# Mutating a helical minibinder against TssJ

An arginine, able to donate hydrogen bonds, pair with acids and lie against aromatic rings, occupies a loop at the binding site on TssJ, a type VI secretion system lipoprotein from Methylobacterium. The starting binder had 64 residues, with two helices joined by a loop. All structures and binding effects here are model predictions, and experiments might show otherwise.

Target sequence: MVPNPSMSADAPEPGGIASSRRTLLLAGLSLLSGCATLLPPKETKLVVRVGTASDVNPSPTGVPSPLLVRVYTLRADTKFLQSDAQSLYDNDAAVLGTDLLSKHEFLLPPSSKDGFTATASADATVIAVVAGFRQLDIARWRAVAPIKFADINTATIAASGVAVTLAVQTEPKAWPL

Starting binder: ELSFYYRQTLKELFKELEKLKNGEDPYGGPEESDEELKRMIKEKTETYEKMLETLLKEIEEEEQ

Backbone model:
């Protein structure tokens, strides 16, 4: 009725060999899992520059005006390209749904520059811009461009008159493979 | 009443002014000094306040 502590110490609660084998297998699996954590995660980098010309966003009487610019990163551009400017400005989360990964906004007077840098979601495939021109019916109020996973993506957004443009240049990160 | 442009631009203007009033970093990031952050907030606030004044005058004149 009294358990013998000596037997427990030597016994394989062992079943010492069986326990040792299981422990070694689990330790081995842990080591293999550890190898994955030695590789740093790949990051998609975004460098965005936004600029407005002196003639940007004229009123119907020709007076240049401040421009509201939104920059999205998206999983895909389909919902964005199917949307009008009003629905994007009023309800972008509902309209874009799970495609919407990030949003940055700029309210820019004529002749101004702004920008940001960020790490983009790994799921991001597209950068998109929408601009709130006063004369939306004649404006080129949106643009899209692909971005490349795990690269440095430099996006240049320019607005002049009634048009916004977007250009993206990509560079591989200096990364030993 | 208010066109889409005025409605959206004023909405964003008021939102940004409220953030600046609460001392929020307009560019994000803890890397600026407190003095640099104060200067940036002041500068941005003045720019937006002038923009607001101009837009409100435009709206008034267009409603005349």
């Amino acid at each position: 009725m009294v358990p013998n502590p000596s037997m427990s110490a030597d016994a394989p609660e062992p079943g010492g060999i069986a326990s040792s084998r299981r422990t070694l297998l689990l330790a081995g699996l842990s080591l293999l899992s550890g190898c994955a954590t030695l590789l740093p995660p790949k990051e998609t980098k975004l460098v965005v520059r936004v600029g407005t010309a002196s003639d940007v966003n004229p009123s119907p009487t020709g007076v240049p005006s401040p421009l509201l610019v939104r920059v999205y990163t998206l999983r895909a551009d389909t919902k964005f390209l199917q949307s009008d400017a009003q629905s994007l400005y009023d309800n972008d989360a509902a309209v874009l749904g799970t495609d919407l990964l990030s949003k940055h906004e700029f309210l820019l007077p004529p002749s101004s520059k702004d920008g940001f840098t960020a790490t983009a979601s790994a799921d991001a495939t597209v950068i998109a811009v929408v601009a709130g021109f006063r004369q939306l019916d004649i404006a080129r109020w949106r643009a899209v461009a692909p971005i490349k996973f795990a690269d440095i993506n430099t996006a240049t957004i320019a607005a002049s008159g009634v048009a916004v443009t977007l250009a993206v240049q990509t560079e591989p990160k200096a990364w030993p493979l | 009443e208010l066109s889409f442009y005025y409605r959206q631009t004023l909405k964003e203007l008021f939102k940004e002014l409220e953030k600046l009033k609460n001392g929020e970093d307009p560019y994000g990031g803890p890397e600026e000094s407190d003095e640099e952050l104060k200067r940036m907030i002041k500068e941005k606030t003045e720019t937006y306040e002038k923009m607001l004044e101009t837009l409100l005058k435009e709206i008034e004149e267009e409603e005349q």

The binder's first helix ran past target Tyr89, Asp90 and a strand carrying Glu105 and Leu107. Both helices reached the target's loop arginine, Arg134. Each mutant was compared with the reference, the best design up to that point. All mutations were in the binder.

## 1. R7Q/M51E

Arg7, in the first helix, formed a salt bridge with target Asp90, and Met51, in the second, lay against target Pro66, Leu107 and Pro109. Replacing them was predicted to be neutral, so the reference was unchanged.

Gln7 had no stable contact, and Glu51 kept only the prolines. Binder Tyr48 gained a hydrogen bond to the target's Leu107 backbone and contact with Pro109, perhaps offsetting these and other losses along the first helix.

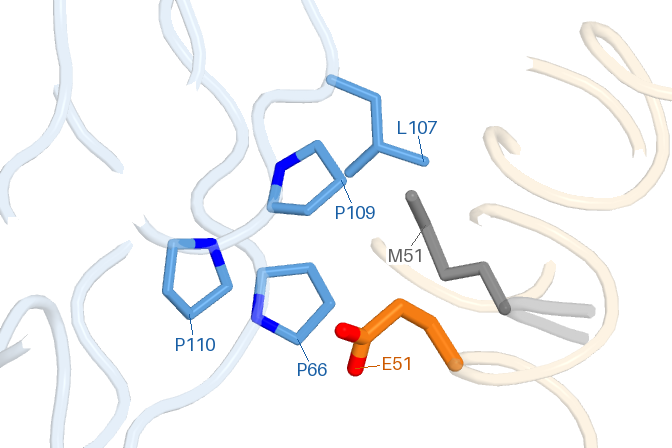
M51E near target Pro66, Leu107 and Pro109, with the old side chain gray, the new one orange and target residues blue. Throughout, dashed lines are the polar contacts of just the one model drawn; the description keeps to bonds found in a majority of the models.

## 2. Y5W/Y48E

Tyr5, in the first helix, hydrogen-bonded to the backbone of target Pro66 and rested against that residue and Arg134. Tyr48, in the second, touched target Leu107. The mutant was a far poorer predicted binder and was dropped.

It could not be placed reliably on the target, leaving its contacts unknown. Tryptophan is bulkier than tyrosine and lacks its hydroxyl, while glutamate is an unfavorable partner for leucine, so either could have contributed.

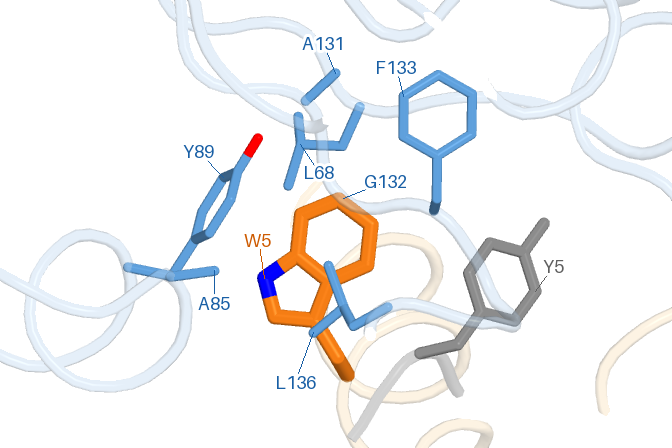
Y5W, overlaid on the reference pose, near target Leu68, Tyr89, Gly132 and Phe133.

## 3. Q8K/Y48W

Gln8, in the first helix, touched target Tyr89 and hydrogen-bonded to Asp90, while Tyr48 met target Leu107. The pair of mutations was predicted to be deleterious and was not kept.

Lys8 formed a salt bridge with Asp90 and a hydrogen bond to the Tyr89 backbone, and Trp48 added contact with target Pro109. However, binder Lys15 and Lys44 lost their salt bridges to target Glu105 and Asp114, and binder Tyr5 no longer nestled against Pro66. The local gains may have cost fit elsewhere.

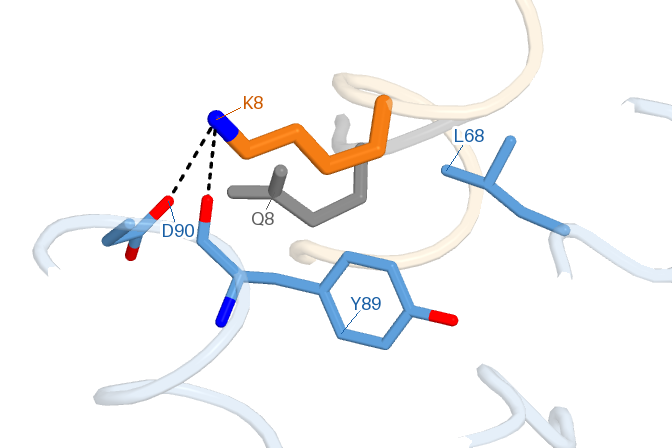
Q8K near target Leu68, Tyr89 and Asp90.

## 4. Y48H/E58K

In the second helix, Tyr48 touched target Leu107 and Glu58 paired with target Arg134. This combination was predicted to be strongly deleterious and was discarded.

The binder adopted a different pose, with His48 against Arg134 and Lys58 against Leu107. Placing a positive charge where an acid had met the arginine plausibly disfavored the original arrangement, although the mutations were not separated.

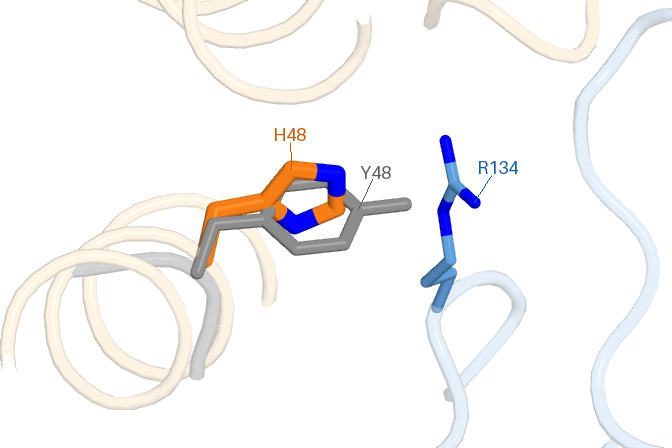
Y48H near target Arg134, with the old binder overlaid on the new pose.

## 5. F4V/K44R

Phe4, in the first helix, sat against target Gln86, Tyr89 and Leu136. Lys44, in the second, formed a salt bridge with target Asp114. A far poorer predicted binder resulted, and the starting design remained the reference.

The pose shifted. Arg44 preserved the salt bridge, whereas Val4 made no lasting contact. Valine may have been too small to hold this end of the helix, but an effect of Arg44 could not be excluded.

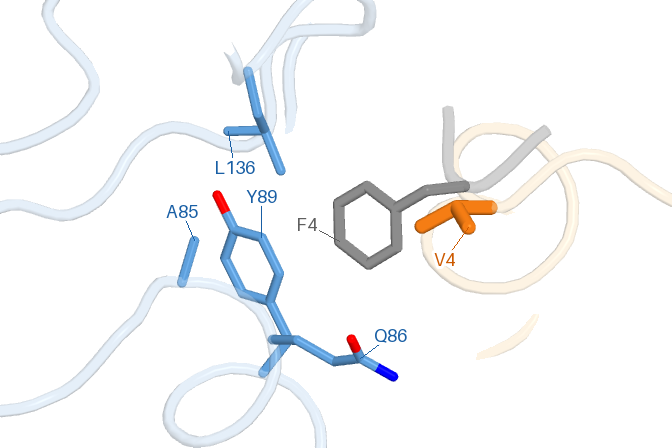
F4V near target Gln86, Tyr89 and Leu136.

## 6. E12Q/Y27N

Glu12, in the first helix, touched target Leu68 and Glu105, bringing like charges together. Tyr27, in the binder's loop, leaned on target Asp114. The mutations were predicted to be beneficial, and this mutant became the reference.

Gln12 kept the same neighbors without the charge, and Asn27 met target Phe106 instead of Asp114. Relief of repulsion from Glu105 was a likely reason, though the new loop contact may also have helped.

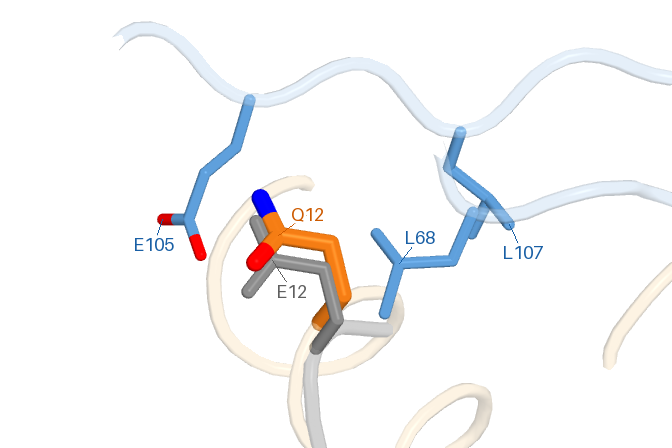
E12Q near target Leu68, Glu105 and Leu107.

## 7. F4I/R7M

Phe4 contacted target Gln86, Tyr89 and Leu136, and Arg7 paired with target Asp90. Predicted binding was essentially unchanged, and the reference stood.

Ile4 only grazed Gln86, and Met7 found no stable partner. As in mutant 1, the Asp90 salt bridge appeared dispensable. The contacts did not explain why isoleucine was tolerated at position 4 when the valine mutant had fared so poorly.

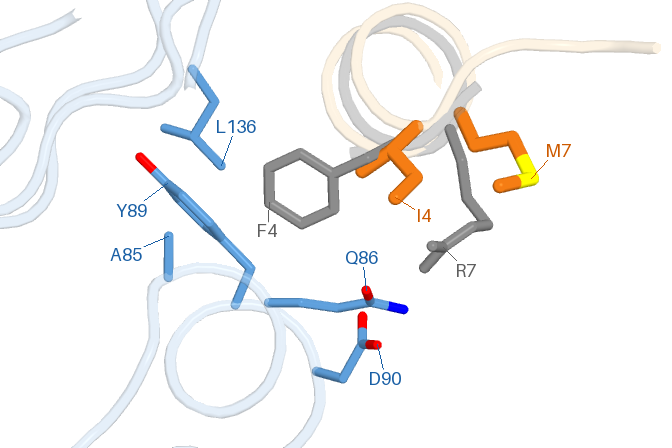
F4I and R7M near target Gln86, Tyr89, Asp90 and Leu136.

## 8. Y5L/Y6F

These adjacent tyrosines in the first helix hydrogen-bonded to the target, Tyr5 to the Pro66 backbone and Tyr6 to Arg134. Tyr5 also lay against the arginine. The model predicted a strongly deleterious effect, and the mutant was set aside.

No dependable binding arrangement emerged. Both replacements lacked a hydroxyl, suggesting that nonpolar bulk alone was not enough beside these target loops.

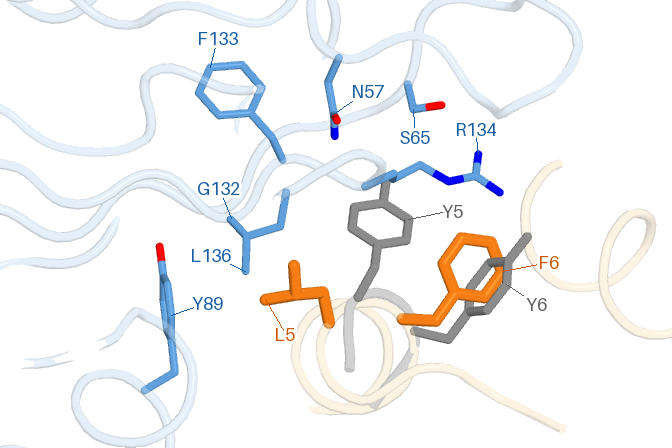
Y5L and Y6F near target Asn57, Ser65, Phe133 and Arg134.

## 9. Q8I/E18D

Gln8 touched target Tyr89 and hydrogen-bonded to Asp90, whereas Glu18, farther along the first helix, had no stable target contact. This mutant was a better predicted binder and replaced the reference.

Ile8 gave up the hydrogen bond but fitted against both Leu68 and Tyr89 of the target. Asp18 stayed out of contact, and binder Glu62 lost its salt bridge to target Arg134. Burial of a nonpolar side chain at position 8 was the likeliest source of the gain.

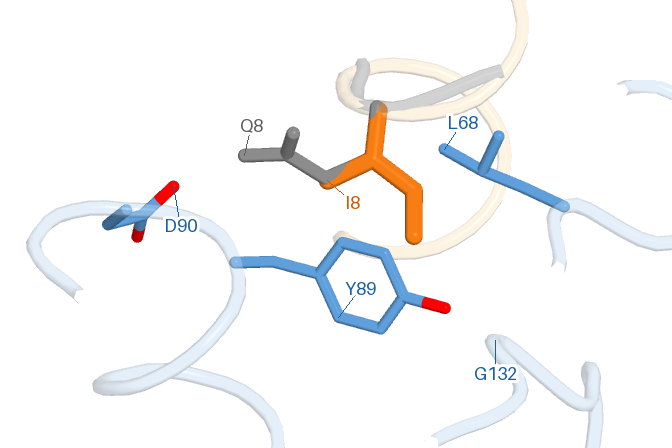
Q8I near target Leu68, Tyr89 and Asp90.

## 10. L13I/K21A

In the first helix, Leu13 rested on target Leu107 and Lys21 had no regular target partner. The changes were predicted to be neutral and were not carried forward.

Ile13 retained the contact, Ala21 made none, and binder Gln12 now also reached Leu107. Either aliphatic isomer seemed adequate to cover the target's leucine.

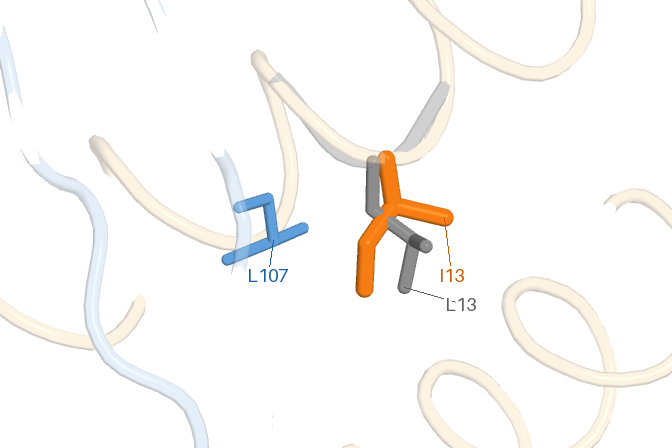
L13I beside target Leu107.

## 11. I8Q/Q12E

Ile8 lay against target Leu68 and Tyr89, and Gln12 against target Leu68 and Glu105. Restoring both starting residues gave a poorer predicted binder, so the reference was retained.

Gln8 regained its hydrogen bond to target Asp90 but lost Leu68. Glu12 added contact with target Leu107 but again crowded the charge of Glu105. This supported the interpretations of mutants 6 and 9 without apportioning the effect.

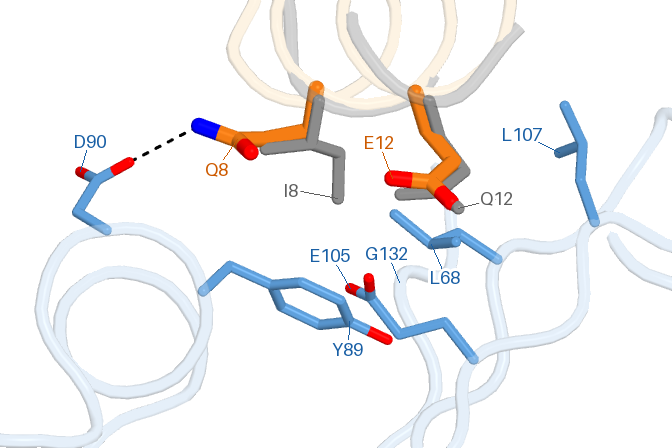
Q12E and I8Q near target Leu68, Tyr89, Asp90 and Glu105.

## 12. Y48H/E63Q

Tyr48 touched target Leu107, while Glu63, near the end of the second helix, made no sustained contact. Together the mutations were predicted to be beneficial, and both entered the reference.

His48 only brushed Leu107 and Gln63 remained unengaged, but binder Thr9 and Thr47 gained contacts with target Leu107 and Pro109, respectively. The smaller ring may have let the helices settle closer, and removing a negative charge may have contributed. Tolerance of His48 here pointed toward E58K as the problem in mutant 4, albeit in a different background.

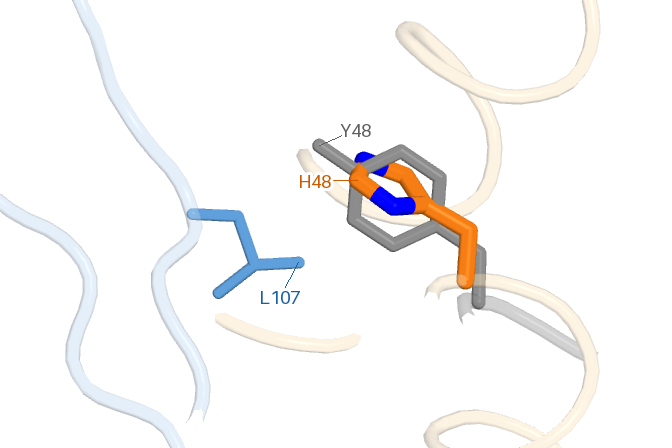
Y48H beside target Leu107.

## 13. Y5A/R7G

Tyr5 hydrogen-bonded to the target's Pro66 backbone and lay against Arg134, and Arg7 paired with target Asp90. Shortening both produced a far poorer predicted binder, which was dropped.

Ala5 still touched Arg134 but lost the hydrogen bond, and Gly7 contacted nothing consistently. New interactions of binder Phe4 with target Ala85 and binder Gln12 with target Glu105 did not compensate. Because Arg7 had been replaceable before, losing Tyr5 was the likelier cause, although glycine can also destabilize a helix.

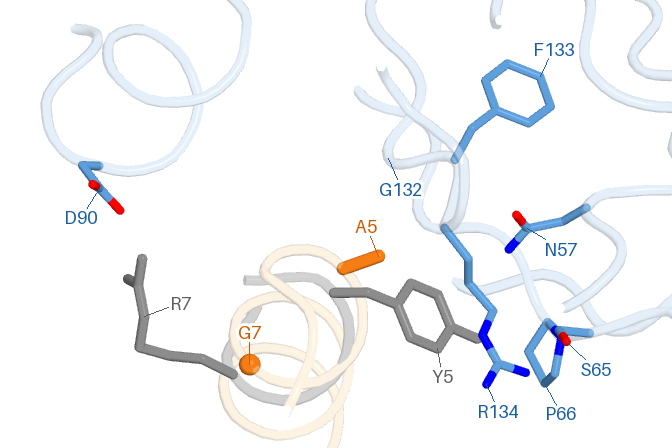
Y5A and R7G near target Pro66, Asp90 and Arg134.

## 14. Y6H/E16D

Tyr6 lay against target Arg134 and hydrogen-bonded to it. Glu16, also in the first helix, skimmed target Glu105, Phe106 and Leu107. The predicted effect was neutral, leaving the reference in place.

His6 and Asp16 made only marginal contact with Arg134 and Leu107, respectively, while binder Tyr5 regained close contact with target Pro66. The Tyr6 hydrogen bond thus seemed expendable, making Y5L the stronger suspect in mutant 8.

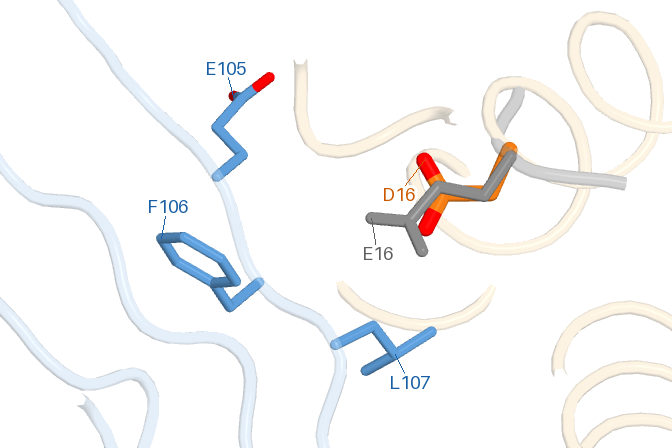
E16D near target Glu105, Phe106 and Leu107.

## 15. I8Q/E62P

Ile8 contacted target Leu68 and Tyr89, and Glu62, late in the second helix, was only just within reach of target Arg134. The mutations were predicted to be deleterious and were not adopted.

Gln8 again traded Leu68 for a hydrogen bond to target Asp90. Pro62 had no stable contact, and binder Asn27 gained one with target Asp114. The result fitted a nonpolar preference at position 8, though proline may also have frayed the helix.

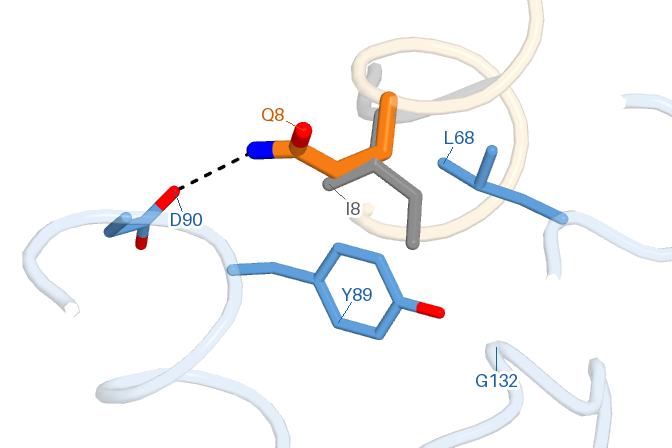
I8Q near target Leu68, Tyr89 and Asp90.

## The resulting design

Mutant 12 was the best overall, carrying Q8I/E12Q/E18D/Y27N/Y48H/E63Q. It was a far better predicted binder than the starting design, and its interface was modelled with confidence.

Final binder: ELSFYYRITLKQLFKELDKLKNGEDPNGGPEESDEELKRMIKEKTETHEKMLETLLKEIEEEQQ

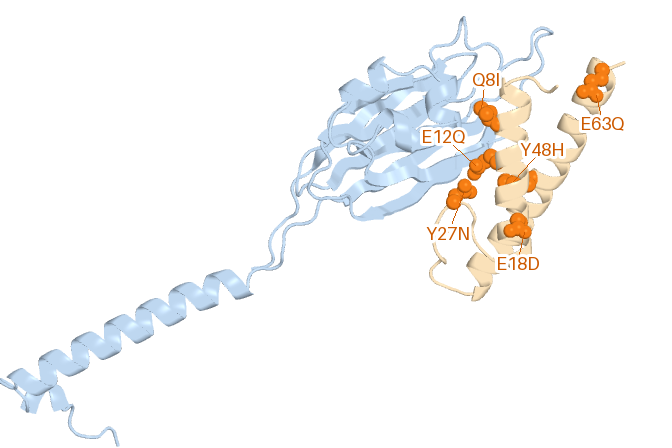
The final complex, with the target pale blue, the binder pale orange and side chains that differ from the start shown as orange spheres.

## What the predictions favor on TssJ

The predictions favor tyrosine at binder position 5, hydrogen-bonded to the target's Pro66 backbone and lying against Arg134. Every mutant that replaced it fared far worse, though each carried a second mutation. They also favor an acid at position 58 facing Arg134, a nonpolar residue such as isoleucine at 8 against target Leu68 and Tyr89, and uncharged glutamine at 12 beside target Glu105.

Binder position 4 suited phenylalanine and tolerated isoleucine. Target Leu107 accepted leucine or isoleucine at binder position 13, with histidine sufficing at 48. Binder Asn27 met the target's Phe106 and the Glu105 backbone, and binder Lys15 and Lys44 supplied salt bridges to target Glu105 and Asp114.

The predictions argue against an acid at position 12, a base at 58, valine at 4, and trading nonpolar contact at 8 for a polar bond. The salt bridge from binder Arg7 and the hydrogen bond from binder Tyr6 appeared optional.